The target was an MIT domain-containing protein from Xylariaceae, with the sequence: MPLSSKATLSMALAKARTAVQLDQAKYHDGARRYYDEVVVLLERVIARASKENDIKKLQTIQQSYKDRIQEIDELLAKA

The starting binder was a nanobody (VHH), numbered here sequentially along its chain: QVQLVESGGGSVQAGGSLRLSCAASGNDLSLYRMGWFRQGPGKEREGVASIQLAIFLIYYTDSVKGRFTISQDNAKNTIYLQMNSLKPEDTAMYFCAGRERYYKGGKRRIKKLYWGRGTQVTVSS

Predicted structure:
């Protein structure tokens, strides 16, 4: 059975906490992988959402993780 | 336009504490990152601490780790910098900064950087 939207969101939030912890410890490769997973999980939740305000809120949150992925890619390219 | 207003600066003795505040205001606020920079006498402006607001990703420069704490007020567009165990080397003008973004067609288009006027922190021996 596919996970419910609630379960999918819960998994995304757990992965997001892990990603931020790794990022703050400067383990950027690991953080990036977890942020990617968060983005994918949030896309599934967004695809199932019916309320416009919920969709907008989720998209804004998802974009913040996408922005951090881009910043990490720039950091790693300089290394 | 976004306006950033710092407060909480002043003079303290070494070992003392200060708490800086930065309130953001303006139309259509879309700041995604806020932070603190400082500029000491004869030095270039340097980053001190930052927070990515939506995901609470926090950074500190090495010289302030363990002594300074950045935080935000969930109900307001305000960030704080708690400065403990202050040293004379922390003497500087402290500036609040904010980064704004917007989207066009689902892509990030422009980053705007806003600065406050600064608040002076002076730490004496």
């Amino acid at each position: 059975m596919p996970l419910s939207s609630k379960a999918t969101l819960s998994m995304a939030l757990a992965k997001a906490r892990t990603a931020v912890q790794l990022d703050q410890a400067k383990y950027h490769d690991g953080a990036r992988r977890y942020y990617d997973e968060v983005v994918v999980l949030l896309e599934r939740v967004i695809a199932r959402a019916s309320k416009e305000n919920d969709i907008k809120k989720l998209q804004t949150i998802q974009q913040s993780y996408k922005d951090r992925i881009q910043e990490i890619d720039e950091l790693l390219a300089k290394a | 336009q976004v306006q950033l207003v710092e407060s909480g600066g002043g003079s303290v003795q070494a070992g003392g504490s200060l708490r800086l505040s930065c309130a953001a205001s303006g139309n259509d606020l879309s700041l995604y990152r806020m932070g603190w920079f400082r500029q000491g006498p004869g030095k270039e402006r340097e980053g001190v601490a930052s927070i990515q607001l939506a995901i609470f990703l926090i950074y500190y420069t090495d010289s302030v780790k363990g002594r300074f704490t950045i935080s935000q007020d969930n109900a307001k567009n305000t960030i704080y910098l708690q400065m403990n165990s202050l040293k004379p080397e922390d003497t500087a003008m402290y500036f609040c900064a904010g980064r704004e973004r917007y989207y066009k067609g689902g892509k990030r288009r422009i980053k705007k950087l806003y600065w406050g006027r600064g608040t002076q922190v002076t730490v004496s021996s």

All structures were modelled, and every effect on binding is a prediction rather than a measurement.

Step 1 introduced F56->G in the binder's CDR2, and the predicted effect on binding was no change. The starting design could not be placed reliably on the target, and G56 made no consistent contact in the variant. The starting design remained the template, the best design so far and the basis for the next mutation.

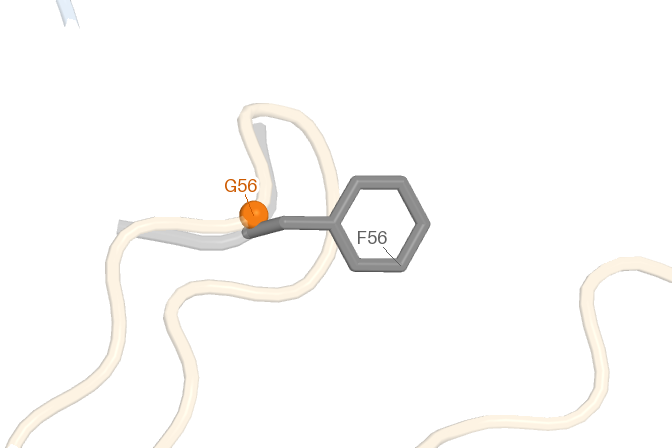
Close-up of F56->G, with the old side chain in gray and the new residue in orange; target residues, blue in the close-ups, are too distant to appear here. These views use one predicted model apiece and draw its polar contacts as dashes; the text goes by what most predictions agree on, which may be fewer bonds.

According to the model, A54->I in CDR2 (step 2) probably enhanced recognition of the target. The binder now adopted a well-defined pose, with I54 resting against I61 and S64 on a target helix. The larger aliphatic side chain plausibly supplied a hydrophobic anchor that alanine was too short to provide. This variant became the template.

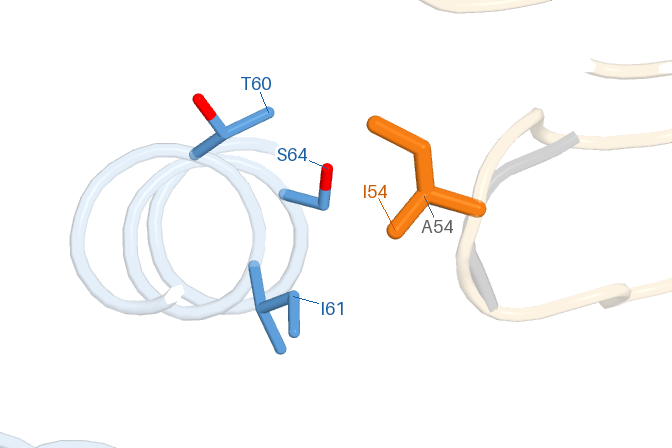
Close-up of A54->I with target residues T60, I61 and S64.

Carrying Y102->V in CDR3 (step 3), the binder formed a predicted interaction that roughly matched that of the template. Y102 had lain against target D67 and Q70 and hydrogen-bonded to target E74, whereas V102 had no lasting partner. The tyrosine's contacts therefore seemed to contribute little net benefit. The template was unchanged.

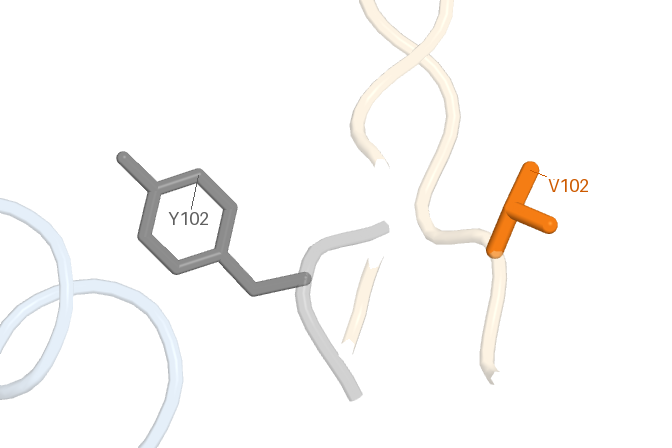
Close-up of Y102->V, with the old binder superposed on the new pose.

After Y32->E in CDR1 and R101->G in CDR3 (step 4), the binder was expected to lose affinity relative to the template. Y32 had contacted target D67 and E71, with a hydrogen bond to the latter, while E32 placed a negative charge beside both. R101 had packed against target Q63 and formed a salt bridge with D67, which G101 only grazed. Binder Q52 also exchanged a hydrogen bond to the target's S64 backbone for one to E71. Both mutations appeared ill suited to an acidic surface, although their effects could not be separated, and neither was kept.

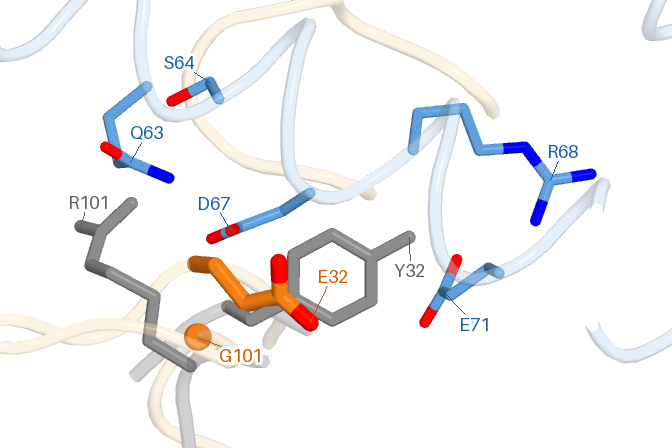
Close-up of Y32->E and R101->G with target residues Q63, D67 and E71.

What I55->W in CDR2 did in step 5 was reduce predicted binding sharply. I55 had been seated against target S64 and Y65, but with tryptophan there the complex had no reliable arrangement. The indole ring was probably too bulky for the site, and I55 was retained.

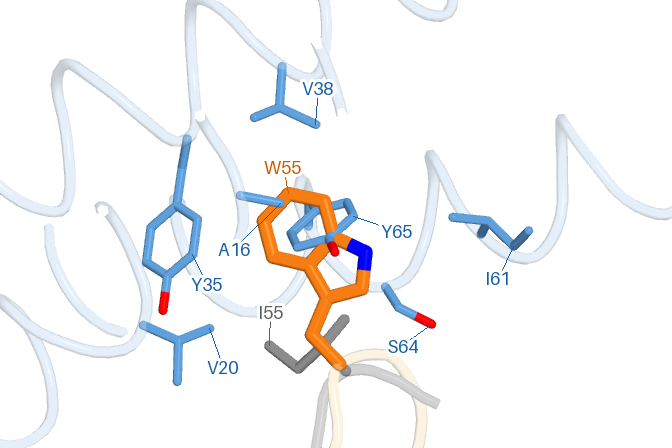
Close-up of I55->W with target residues including V20, Y35, I61, S64 and Y65.

For I55->M (step 6), the binding prediction was a large loss. The packing against target S64 and Y65 again gave way to an uncertain pose, and the mutation was discarded. Methionine is hydrophobic and close to isoleucine in volume, so bulk alone could not explain both results. The site seemed to need the compact, branched shape of isoleucine.

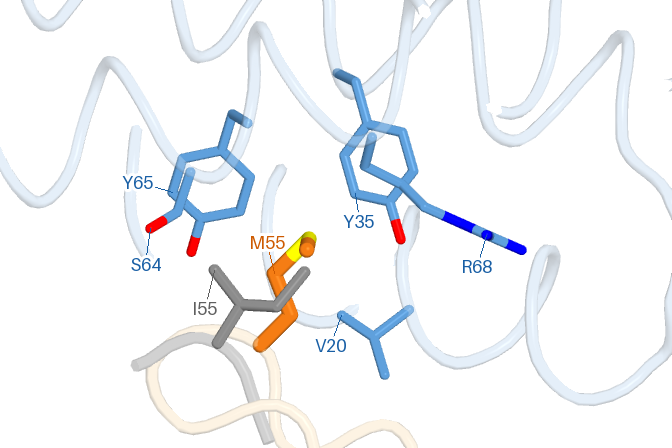
Close-up of I55->M with target residues V20, Y35, S64, Y65 and R68.

In the model, F56->G (step 7), now made alongside I54, probably improved recognition of the target. F56 had only brushed target Q24, and G56 touched target V20 just as lightly, although binder Y103 gained a hydrogen bond to target D67. The local contacts did not explain the gain, but glycine may have let CDR2 settle more comfortably. Because the same mutation was neutral in step 1, its benefit apparently depended on I54. G56 was carried forward.

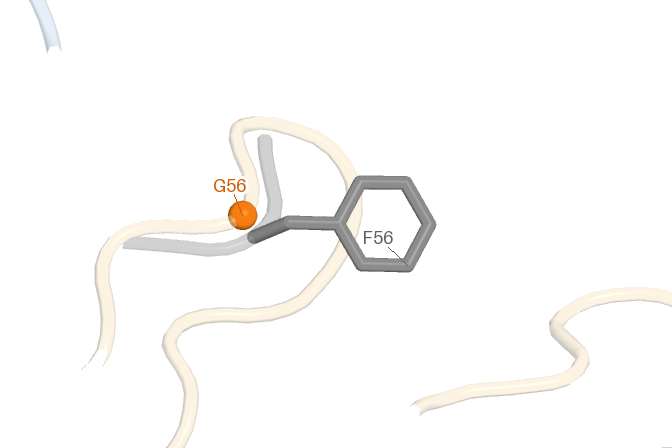
Close-up of F56->G, with no target residue near enough to be drawn.

With R101->Y in CDR3 (step 8), the modelled interaction was weaker than that of the template. R101 had formed a salt bridge with target D67, whereas Y101 found no regular contact. Salt bridges from binder R33 to target E71 and from binder R108 to target E74 also disappeared, as did a close approach of R33 to the like-charged target R68. The lost charge pairing was the likely cause, and R101 stayed.

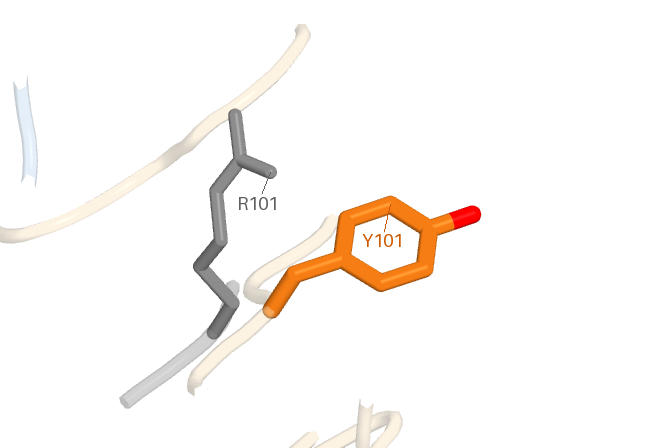
Close-up of R101->Y, with the old binder superposed on the new pose.

After L57->Y and I58->L in CDR2 and Y103->D in CDR3 (step 9), computed affinity fell below that of the template. Y57 preserved leucine's packing against target D23, Q24 and R68, and L58 kept the backbone hydrogen bond to Q24. D103, however, lost the tyrosine's packing against target Q63 and D67 and its hydrogen bond to D67. Elsewhere, binder R101 gained a hydrogen bond to target S64, and binder R108 lost its salt bridge with target E74. The contacts pointed toward position 103, but this step did not isolate it. All three mutations were dropped.

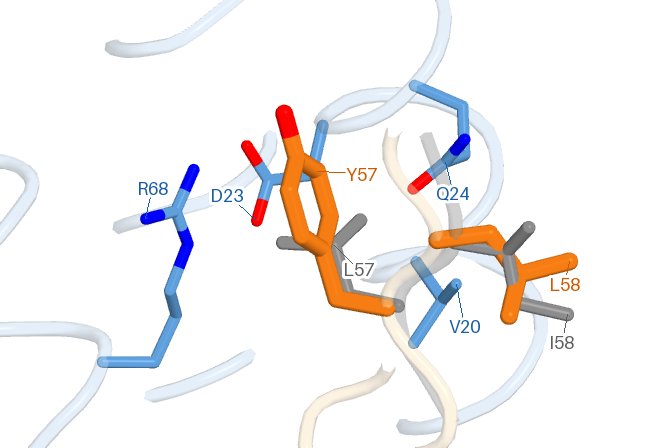
Close-up of L57->Y and I58->L with target residues V20, D23, Q24 and R68.

The effect of L57->K in CDR2 (step 10) was to weaken predicted binding greatly. L57 had lain across target D23, Q24 and R68, whereas the lysine variant could not be positioned with confidence. Lysine might in principle have paired with D23, but poorer nonpolar packing and a positive charge near R68 probably mattered more. The template kept L57.

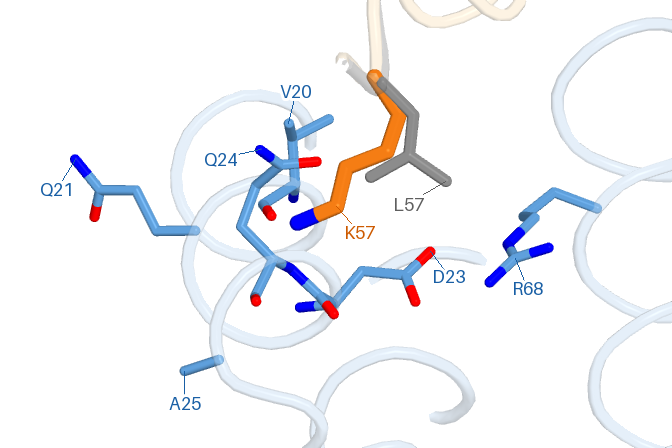
Close-up of L57->K with target residues including V20, D23, Q24 and R68.

The prediction for I55->W in CDR2 combined with R101->Q in CDR3 (step 11) was a large loss of binding. In the template, I55 packed against target S64, Y65 and R68, and R101 paired with target D67. The variant had no dependable binding mode and was set aside. Tryptophan alone had been similarly disruptive in step 5, so any added cost of Q101 remained unknown.

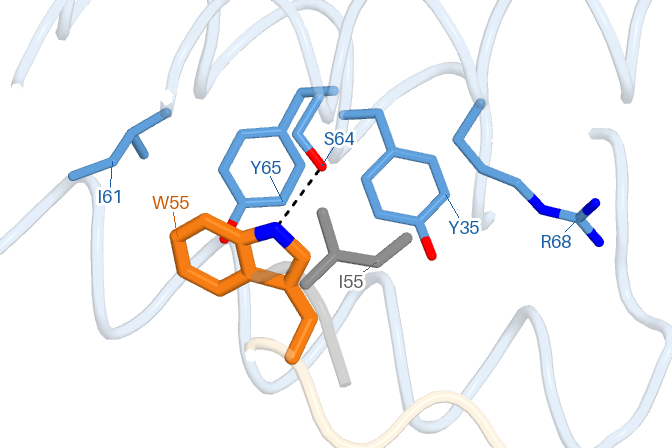
Close-up of I55->W with target residues Y35, I61, S64, Y65 and R68.

As modelled, L57->S and Y59->L in CDR2 with R101->N in CDR3 (step 12) probably impaired recognition severely. They removed the leucine lying against target D23, Q24 and R68, the tyrosine hydrogen-bonded to R68, and the arginine paired with D67. No convincing pose remained, and the loss could not be assigned to any one mutation. None was retained.

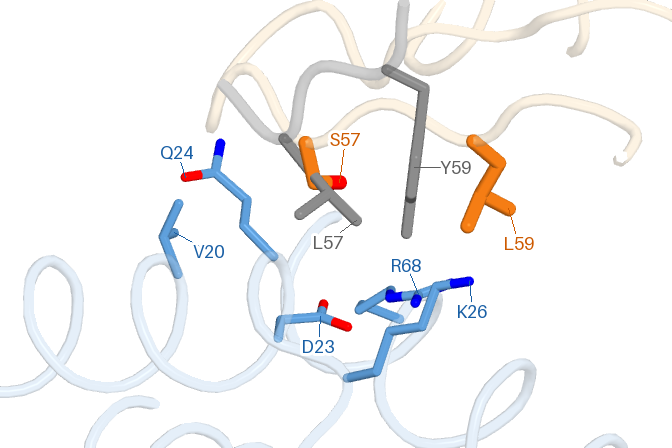
Close-up of L57->S and Y59->L with target residues V20, D23, Q24, K26 and R68.

Bearing I54->L in CDR2 (step 13), the binder had a far weaker predicted interaction than the template. Both isomers touched target S64, but L54 leaned on target T60 where I54 had met I61. Moving the side-chain branch apparently traded a hydrophobic partner for a more polar one, although this modest shift may not explain the whole loss. I54 was kept.

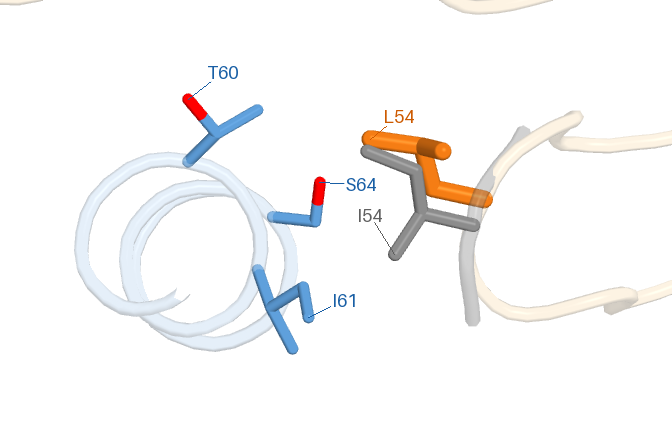
Close-up of I54->L with target residues T60, I61 and S64.

After Q52->R and I58->T in CDR2 (step 14), the binder showed a predicted gain in affinity over the template. Q52 had made only glancing contact with target S64, R68 and E71, whereas R52 formed a salt bridge with E71, at the price of lying near the positive R68. Binder R33 lost those same two interactions, so R52 in effect took its place. T58 kept the backbone hydrogen bond to target Q24 and added one through its hydroxyl group. Either mutation could have produced the gain, and both entered the template.

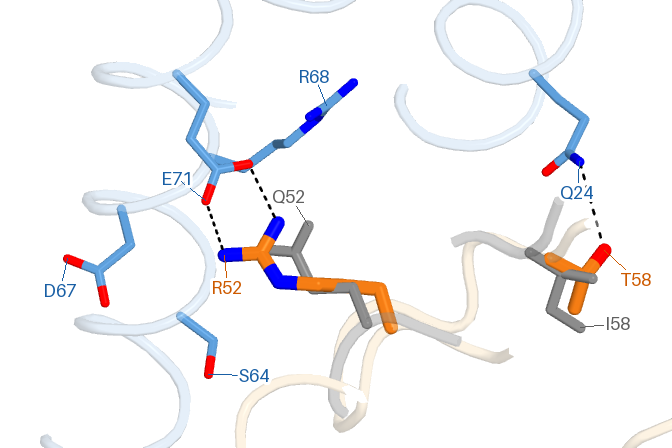
Close-up of Q52->R and I58->T with target residues Q24, S64, D67, R68 and E71.

What R108->M, I110->P and K112->G in CDR3 did together (step 15) was strengthen predicted binding. None of the original residues had a persistent target contact in this template. M108 lay against target D67 and E71 and made a backbone hydrogen bond to target Q70, while binder R101 lost a salt bridge with E71. P110 and G112 did not engage the target but may have reshaped the loop, so methionine could not be credited alone. All three were carried forward.

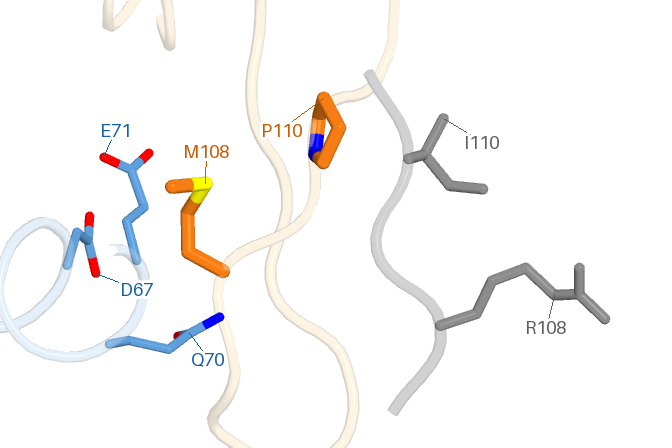
Close-up of R108->M and I110->P with target residues D67, Q70 and E71, the old binder superposed on the new pose.

For Y103->D alone in CDR3 (step 16), the binding prediction was a loss. Y103 had rested on target Q63 and D67 and hydrogen-bonded to D67, whereas D103 held no stable contact. Aspartate lacks the reach and surface of the ring and was probably repelled by D67, which supported the interpretation of step 9. The template retained Y103.

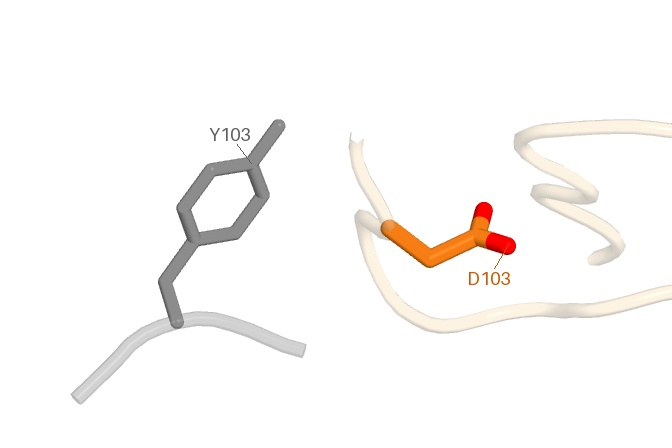
Close-up of Y103->D, with the old binder superposed on the new pose.

The best design overall was that of step 15, which had a confidently modelled interface and was predicted to bind far better than the starting nanobody. It combined Q52->R, A54->I, F56->G, I58->T, R108->M, I110->P and K112->G in the sequence: QVQLVESGGGSVQAGGSLRLSCAASGNDLSLYRMGWFRQGPGKEREGVASIRLIIGLTYYTDSVKGRFTISQDNAKNTIYLQMNSLKPEDTAMYFCAGRERYYKGGKMRPKGLYWGRGTQVTVSS

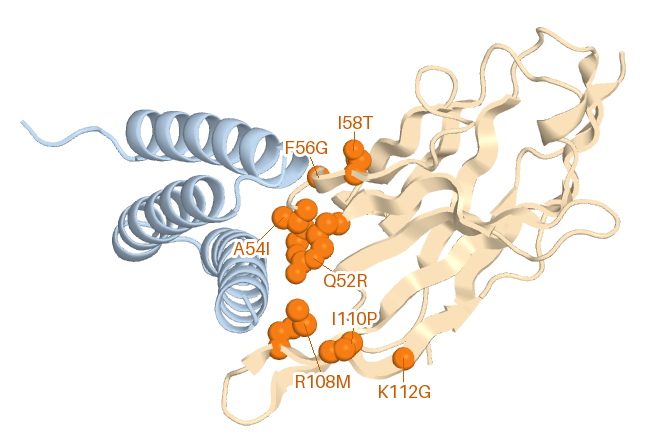
The whole final complex, with the target in pale blue, the binder in pale orange and the side chains that differ from the start as orange spheres.

Taken together, the predictions favored a binder that set branched aliphatic side chains from CDR2 against the target's helices. Binder I54 met target I61 and S64, binder I55 met target Y35, S64, Y65 and R68, and binder L57 met target D23 and Q24. Shape appeared critical, since even leucine at 54 or methionine at 55 was heavily penalized, as were tryptophan at 55 and lysine at 57. Glycine was preferred to phenylalanine at 56 once I54 was present. A positive side chain at 52, paired with target E71, and a small hydroxyl-bearing one at 58, bonded to target Q24, were favored in combination.

In CDR3, the predictions favored side chains that complemented the acidic surface around target D67: arginine at 101 for a salt bridge, and tyrosine at 103 for packing and a hydrogen bond. Binder K107 and M108 extended the interface over target Q70 and E71, although neither was tested alone, while the tyrosine at 102 appeared dispensable. The changes to avoid on this side, according to the models, were removing the positive charge at 101 and placing acidic residues opposite target D67 and E71, as at binder position 103 and probably 32.